The target is a rhodanese-like protein from Pseudomonadota.

Target sequence: MNNRVLVSPSELAAMINREPMVLIDTRDAASYAEAHLPGAVNIHEIFTYLATTTPEGLVALRDTFAQAFAKAGLSGRETALVYEQSMTTGFGQSCRGYVLLRYLGYPRDKIRILHGGYNAWRNAGLPSHQ

Starting nanobody, numbered sequentially along the chain: QVQLVESVGGLVQPGDSLRLSCAASGPGFRILLMAWFRQVPGKEREFVSHIEWDGSTVYADSVEGRFTISRDSAKRTVYLQMNTLAPEDTAAYYCAALYVYDGQSIFAGMTYSWGQGTLVTVSS

Predicted structure:
């Protein structure tokens, strides 16, 4: 049984060194460019993409996100870690990212959310990239 | 916006059980995920459990085996059965829902609401 969707900064730091991962930064491009987790890929469209609810619009949206996740390196074997700026509740941009990955069929036991977001990572003194 | 209303909590003894409910209401919407969180004063909200659109459930380690999340989709209601309560479970319990309004895209239209919280006190 794997009940661990949320991971702490220290747990994530250990996981990066032990298993294949793709880190997905859901923040805006400016925040990502300023500083992000080592090797993270920026996918902000999760919160800004507008599409129709017609069947054609939904298929196009699904294909767009599937392509974005695939370009980020998700093949089904890597742990997908989603994060936002901060997380006071566990609901928000990270939860939307989690739901999209689940909707697209990514293995549930391979989806994680960084507890406390980028702010918690920085406050833990862990290295960031630019 | 979708409104979430939690049932009244309570004061119970260690070892007791309590069942919380949370009903979602509003104009046409589809629930993608409903969750329970809890908060002890002075601490951040803590994830307790969630249930997804396909019935999949997730539990925090601290409540595993003692708490059960379930739902009645027809009533748009989520439940939290809390068994073997201990003083450490004393907290304000919050319901949350991730949902999308009818006519909006799941990918672009996802939004969330919180309930106002209900207090559960387990006496020491």
């Amino acid at each position: 049984m794997n009940n661990r969707v949320l991971v702490s900064p220290s747990e994530l730091a250990a996981m990066i060194n032990r298993e294949p991962m793709v880190l997905i930064d859901t923040r805006d491009a400016a925040s990502y460019a300023e500083a992000h987790l080592p090797g993270a890929v920026n996918i902000h469209e999760i919160f800004t993409y507008l599409a129709t609810t017609t069947p054609e619009g939904l298929v196009a949206l699904r294909d767009t996100f599937a392509q974005a996740f695939a370009k980020a390196g998700l093949s089904g074997r890597e742990t997908a870690l989603v994060y936002e700026q901060s997380m006071t509740t566990g609901f928000g941009q990270s939860c939307r990212g989690y739901v999209l990955l689940r909707y697209l069929g990514y293995p549930r036991d391979k989806i994680r959310i960084l507890h406390g977001g980028y702010n918690a990572w920085r406050n833990a003194g862990l290295p960031s990239h630019q | 916006q979708v409104q979430l209303v939690e049932s009244v909590g309570g004061l119970v003894q260690p070892g007791d059980s309590l069942r919380l409910s949370c009903a979602a209401s509003g104009p046409g919407f589809r629930i993608l995920l409903m969750a329970w969180f809890r908060q002890v004063p002075g601490k951040e909200r803590e994830f307790v459990s969630h249930i997804e659109w396909d019935g999949s459930t997730v539990y925090a380690d601290s409540v595993e085996g003692r708490f059960t999340i379930s739902r009645d989709s027809a009533k748009r209601t989520v439940y939290l059965q809390m068994n073997t309560l201990a003083p450490e479970d004393t907290a304000a319990y919050y319901c949350a829902a991730l949902y999308v309004y009818d006519g909006q895209s799941i990918f672009a239209g996802m939004t969330y609401s919180w309930g106002q919280g209900t207090l559960v006190t387990v006496s020491s």

All structures and shifts in binding here are computed, not measured.

What happens when the binder's CDR3 changes isoleucine 106 to proline and alanine 108 to glycine? The old residues touch target Tyr103 and Leu50, respectively.

Result: Predicted binding improves, and this becomes the reference. Pro106 keeps the Tyr103 contact, while Gly108 forms a backbone hydrogen bond with target Ala51. Rigid proline and flexible glycine may together help the loop fit.

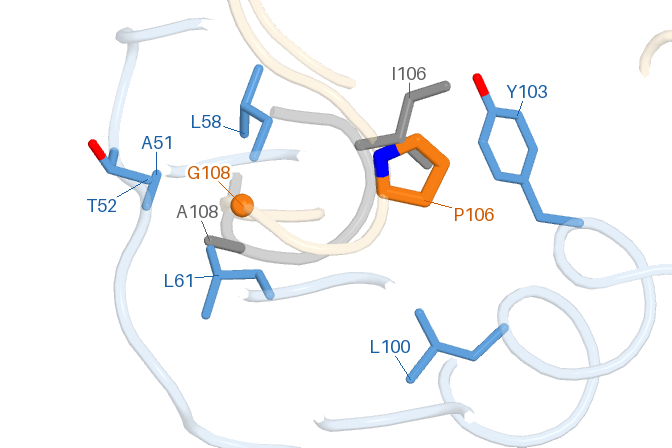
Isoleucine 106 to proline and alanine 108 to glycine near target Ala51 and Tyr103, with old side chains gray, new ones orange and target residues blue. The close-ups each come from a single predicted structure, whose polar contacts are dashed; the text goes by what most predictions agree on, which may be fewer bonds.

What about glutamate 52 to aspartate in CDR2, with glycine 103 to histidine and proline 106 to arginine in CDR3? Glu52 bonds to target Tyr98 and Arg102, Gly103 grazes Thr53 and Leu58, and Pro106 meets Tyr103.

Result: The variant ranks lower. Asp52 keeps its partners, but His103 has no steady contact and Arg106 leaves Tyr103. Binder Phe107 loses target Arg62 and Phe65, suggesting a disturbed CDR3.

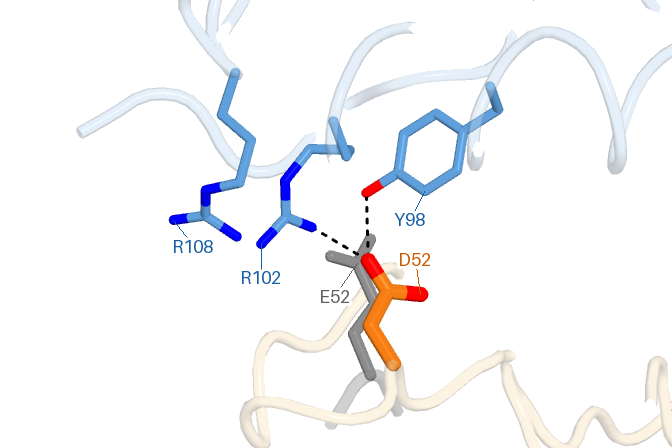
Glutamate 52 to aspartate, with target Tyr98, Arg102 and Arg108.

Suppose CDR3 changes leucine 98 to histidine and tyrosine 112 to threonine? Both old residues touch target Phe91, and Leu98 also reaches Val99.

Result: Predicted binding is reduced. His98 hydrogen-bonds to Phe91's backbone but loses Val99, and Thr112 only skims Gly92. The new bond may not repay the lost hydrophobic contact.

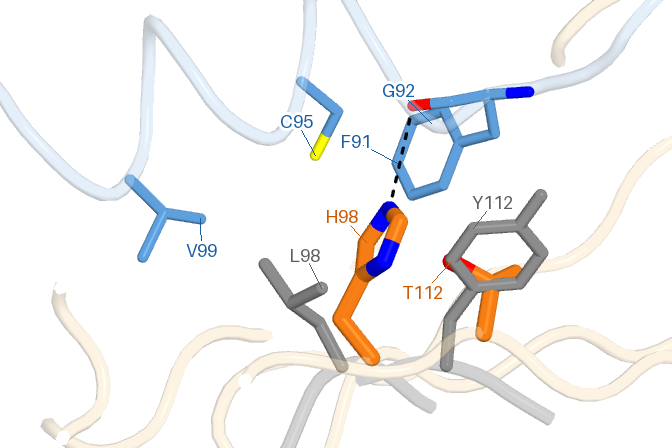
Leucine 98 to histidine and tyrosine 112 to threonine, with target Phe91, Gly92 and Val99.

How does CDR2 take aspartate 54 to glutamate and serine 56 to leucine? Asp54 forms a salt bridge with target Arg102, and Ser56 hydrogen-bonds to Arg108.

Result: The design ranks far lower and cannot be placed reliably on the target. Longer side chains may crowd the arginines, though no contacts can confirm this.

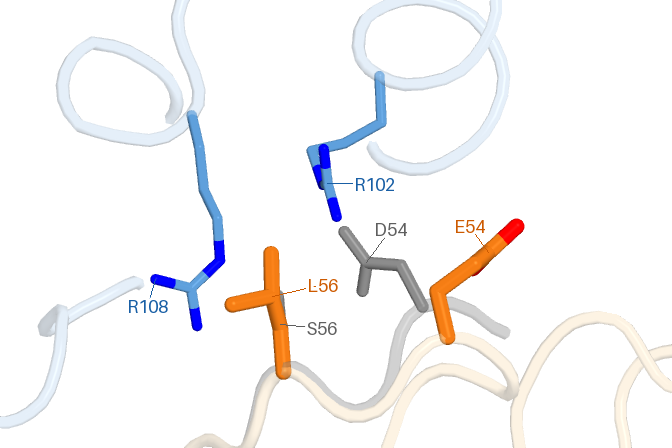
Aspartate 54 to glutamate and serine 56 to leucine, overlaid on the reference pose by target Arg102 and Arg108.

What of serine 56 to asparagine and valine 58 to isoleucine in CDR2, plus glutamine 104 to threonine in CDR3? The originals contact target Arg108, Val5 and, faintly, Thr53, respectively.

Result: A much weaker binder is expected. Those contacts survive and Ile58 adds Asn3, but binder Glu44, Leu98 and Phe107 lose target Thr88, Phe91 and Arg62. The local contacts do not explain so large a drop.

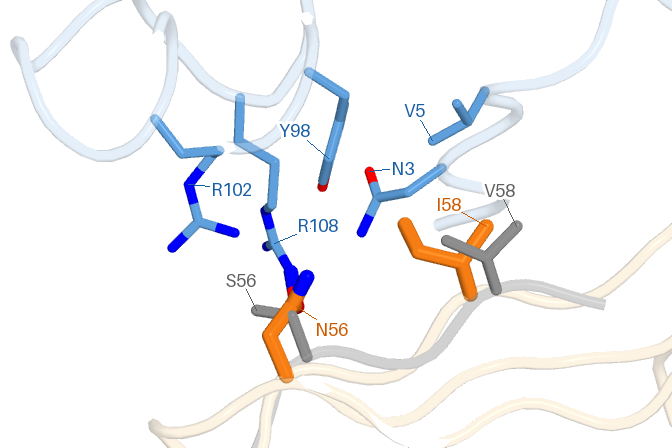
Serine 56 to asparagine and valine 58 to isoleucine, with target Asn3, Val5 and Arg108.

And valine 58 to aspartate in CDR2, with serine 105 to aspartate and threonine 111 to tyrosine in CDR3? Val58 rests against target Val5, Ser105 brushes Leu58, and Thr111 has no steady partner.

Result: The changes are predicted to boost binding, and all enter the reference. Asp58 hydrogen-bonds to the backbone of target Val5 and Leu6, Asp105 settles against Leu58, and Tyr111 remains unengaged. Binder Glu52 and Glu64 gain salt bridges to Arg108 and Arg4. A carboxylate suits exposed backbone amides near arginines, but no change is tested alone.

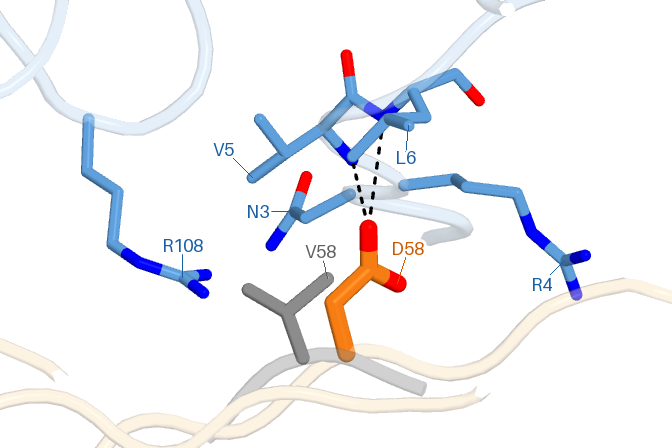
Valine 58 to aspartate, with target Arg4, Val5 and Leu6.

What follows from leucine 33 to tyrosine in CDR1 and glutamate 52 to arginine in CDR2? Leu33 touches target Phe91 and Cys95, while Glu52 bonds to Tyr98, Arg102 and Arg108.

Result: Predicted binding falls sharply, with no trustworthy pose. Arg52 would probably repel the target arginines, and Tyr33 may be too bulky.

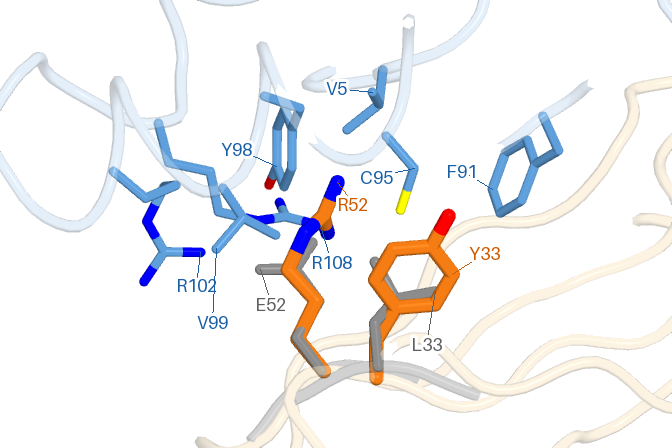
Leucine 33 to tyrosine and glutamate 52 to arginine, overlaid on the reference pose by target Phe91, Arg102 and Arg108.

How about leucine 32 to phenylalanine in CDR1 and serine 56 to tyrosine in CDR2? The old side chains lie against target Tyr103 and Arg108, respectively.

Result: This pair ranks far lower. Both contacts persist and Phe32 adds Val99, but binder Glu52 and Thr57 lose their bonds to Arg108. The ring at 56 may disrupt that polar network.

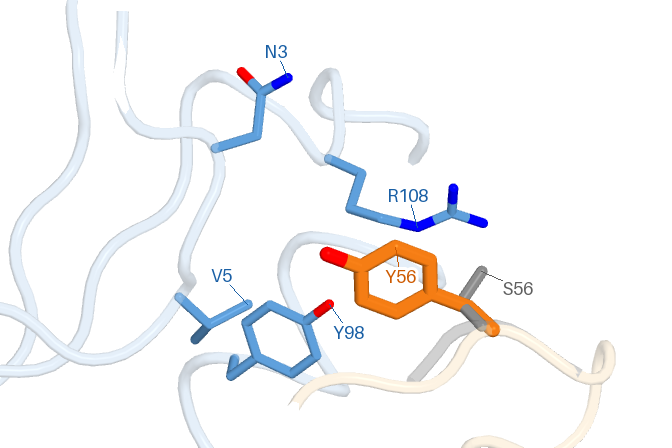
Serine 56 to tyrosine, with target Tyr98 and Arg108.

What if CDR3 changes leucine 98 to tyrosine and proline 106 to leucine? Leu98 now touches target Cys95, Arg96 and Val99, and Pro106 touches Val99 and Tyr103.

Result: Affinity is expected to drop steeply. Tyr98 bonds to the backbone of Phe91 and Gly92, and Leu106's backbone to Ala51, but the pose shifts and both leave Val99. The new bonds seem to come at the expense of fit.

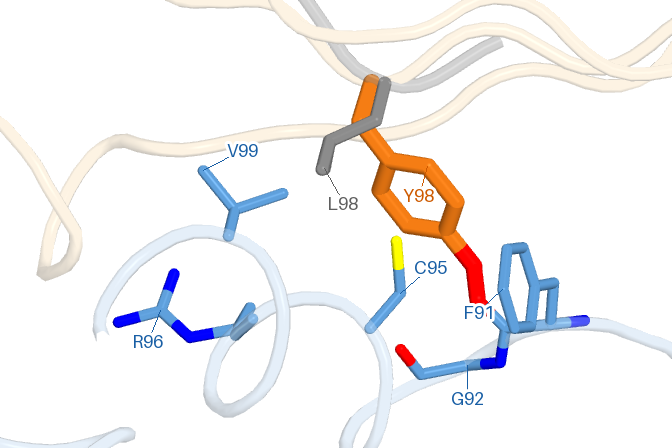
Leucine 98 to tyrosine, with target Phe91, Gly92 and Val99.

What comes of serine 56 to alanine in CDR2 and tyrosine 112 to leucine in CDR3? Ser56 adjoins target Arg108, and Tyr112 covers Gly92 and Arg96.

Result: Predicted binding is essentially unchanged, so the reference stays. Ala56 keeps Arg108, while Leu112 and binder Trp114 meet target Phe91. Apparently neither hydroxyl is essential.

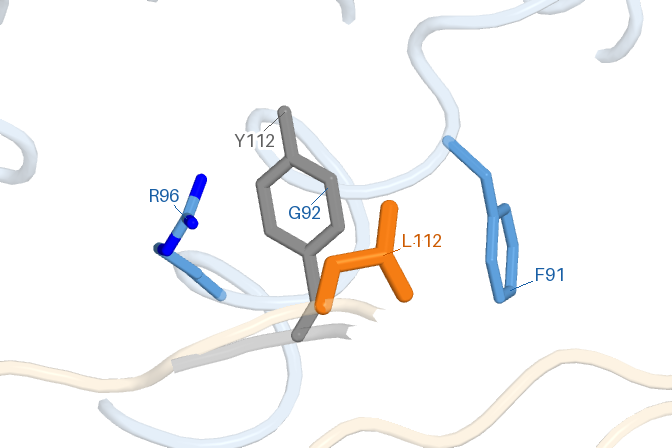
Tyrosine 112 to leucine, with target Phe91, Gly92 and Arg96.

What about arginine 30 to glutamine in CDR1, with leucine 98 to valine and aspartate 105 to arginine in CDR3? Arg30 skims target Tyr103, Leu98 touches Cys95, Arg96 and Val99, and Asp105 meets Leu58.

Result: The variant ranks far lower, its placement uncertain. Shortening residue 98 or reversing the charge at 105 could each contribute.

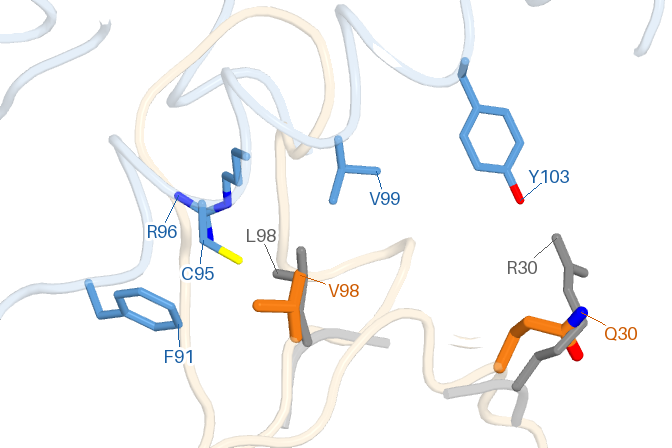
Arginine 30 to glutamine and leucine 98 to valine, overlaid on the reference pose by target Val99 and Tyr103.

How do serine 56 to aspartate in CDR2 and glutamine 104 to glycine in CDR3 fare? Ser56 contacts target Arg108, and Gln104 grazes Thr52.

Result: They are predicted to diminish binding greatly. Asp56 gains a salt bridge to Arg108, yet binder Asp58 loses target Val5 and Phe107 loses Phe65. Perhaps the extra acid crowds its neighbours, or glycine loosens CDR3.

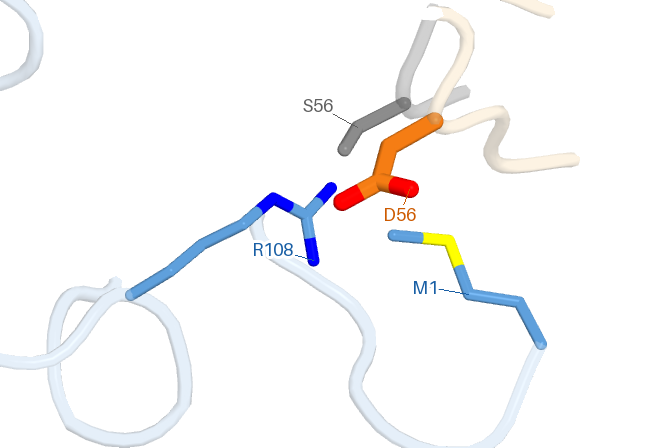
Serine 56 to aspartate, with target Met1 and Arg108.

Suppose leucine 32 to tyrosine in CDR1 accompanies proline 106 to glutamine and phenylalanine 107 to tyrosine in CDR3? All three originals touch target Tyr103, and Phe107 also nestles among Leu61, Arg62, Phe65, Leu100 and Leu104.

Result: Predicted binding is greatly reduced. Tyr107 leaves that pocket for Leu50, Tyr32 moves to Val99, and Gln106 only brushes Ala51 and Thr53. The largely nonpolar pocket may disfavor a hydroxyl.

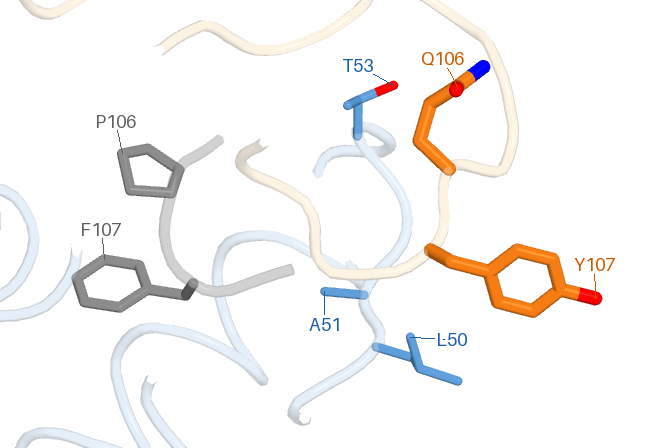
Proline 106 to glutamine and phenylalanine 107 to tyrosine, with target Leu50, Ala51 and Thr53.

What of leucine 98 to phenylalanine with proline 106 to leucine in CDR3? Both originals touch target Val99, alongside Cys95 and Arg96 for Leu98, and Tyr103 for Pro106.

Result: The design is expected to be a much weaker binder. Both replacements lose Val99, and binder Phe107 loses target Arg62 and Phe65. Shape seems to matter beyond hydrophobicity.

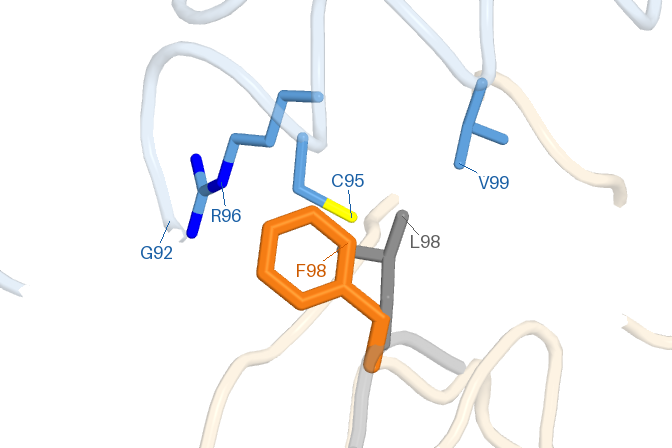
Leucine 98 to phenylalanine, with target Cys95, Arg96 and Val99.

What happens with arginine 30 to tryptophan in CDR1 and aspartate 54 to glutamine in CDR2? Arg30 hardly reaches target Tyr103, while Asp54 pairs with Arg102.

Result: It ranks far lower, and no dependable pose emerges. Neutral glutamine cannot form the salt bridge, a plausible cost, though tryptophan may share the blame.

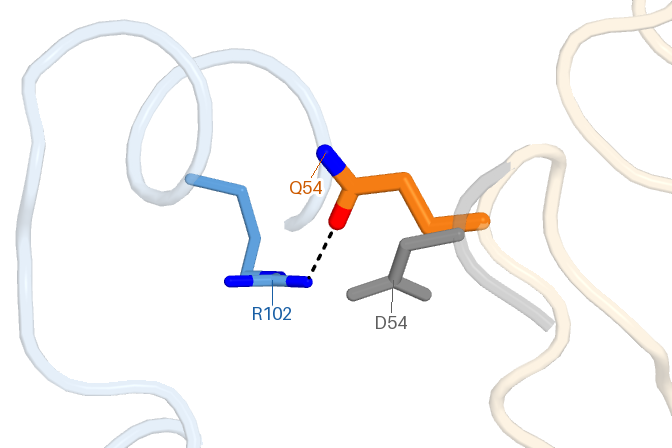
Aspartate 54 to glutamine, with target Arg102.

And leucine 32 to glutamine in CDR1 with phenylalanine 107 to glutamine in CDR3? Leu32 leans on target Tyr103, and Phe107 fills the pocket around Phe65 and Leu100.

Result: Expected affinity falls far, and the binder's position is unresolved. Polar amides probably substitute poorly at these hydrophobic contacts.

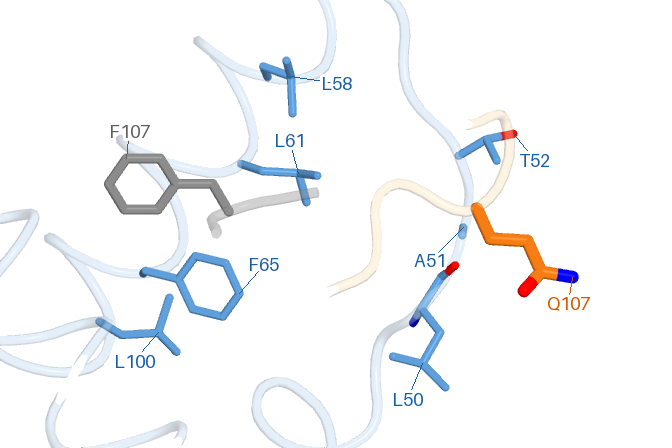
Phenylalanine 107 to glutamine, overlaid on the reference pose by target Leu61, Phe65 and Leu100.

What about leucine 32 to isoleucine in CDR1, with leucine 98 to phenylalanine and glycine 108 to serine in CDR3? Leu32 meets target Tyr103, Leu98 touches Cys95, Arg96 and Val99, and Gly108 now only skirts Ala51 and its surroundings.

Result: The combination ranks far lower. Ile32 trades Tyr103 for Val99, Phe98 swaps Arg96 and Val99 for Phe91 and Gly92, and Ser108 makes only glancing contacts. Binder Met110 loses target Leu100, again suggesting a poorer CDR3 fit.

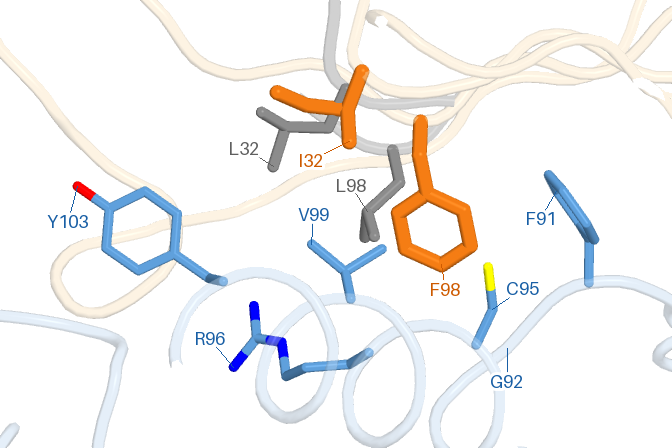
Leucine 32 to isoleucine and leucine 98 to phenylalanine, with target Phe91, Val99 and Tyr103.

The best design is therefore the reference from the sixth step, carrying Asp58, Asp105, Pro106, Gly108 and Tyr111. It ranks far higher than the start, with moderate confidence in its modelled interface.

Final sequence: QVQLVESVGGLVQPGDSLRLSCAASGPGFRILLMAWFRQVPGKEREFVSHIEWDGSTDYADSVEGRFTISRDSAKRTVYLQMNTLAPEDTAAYYCAALYVYDGQDPFGGMYYSWGQGTLVTVSS

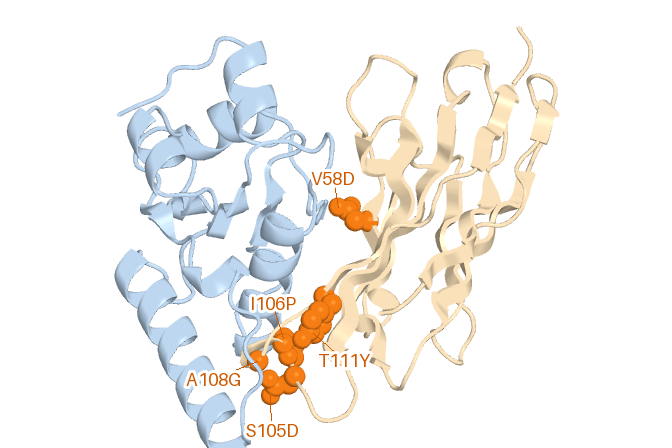
The whole final complex, target pale blue and binder pale orange, with side chains that differ from the start as orange spheres.

What does this target want? Since changes always come in groups, each preference is an inference. The predictions favor a closely fitted hydrophobic face: binder Phe107 in the pocket around target Phe65 and Leu100, Pro106 and Trp53 against Val99 and Tyr103, and leucines at 32, 33 and 98 along the surface from Phe91 to Tyr103. Glycine suits binder position 108, while 112 appears to accept tyrosine or leucine.

They also favor an acidic CDR2, with Glu52 and Asp54 facing target Arg102, Glu52 also reaching Arg108, and Asp58 bonding to the backbone of Val5 and Leu6. Binder position 56 fares best when small, as serine or alanine. The predictions argue against a positive charge at 52, rings at 98, polar groups at 107, replacing Pro106, and any new hydrogen bond or salt bridge that costs the surrounding fit.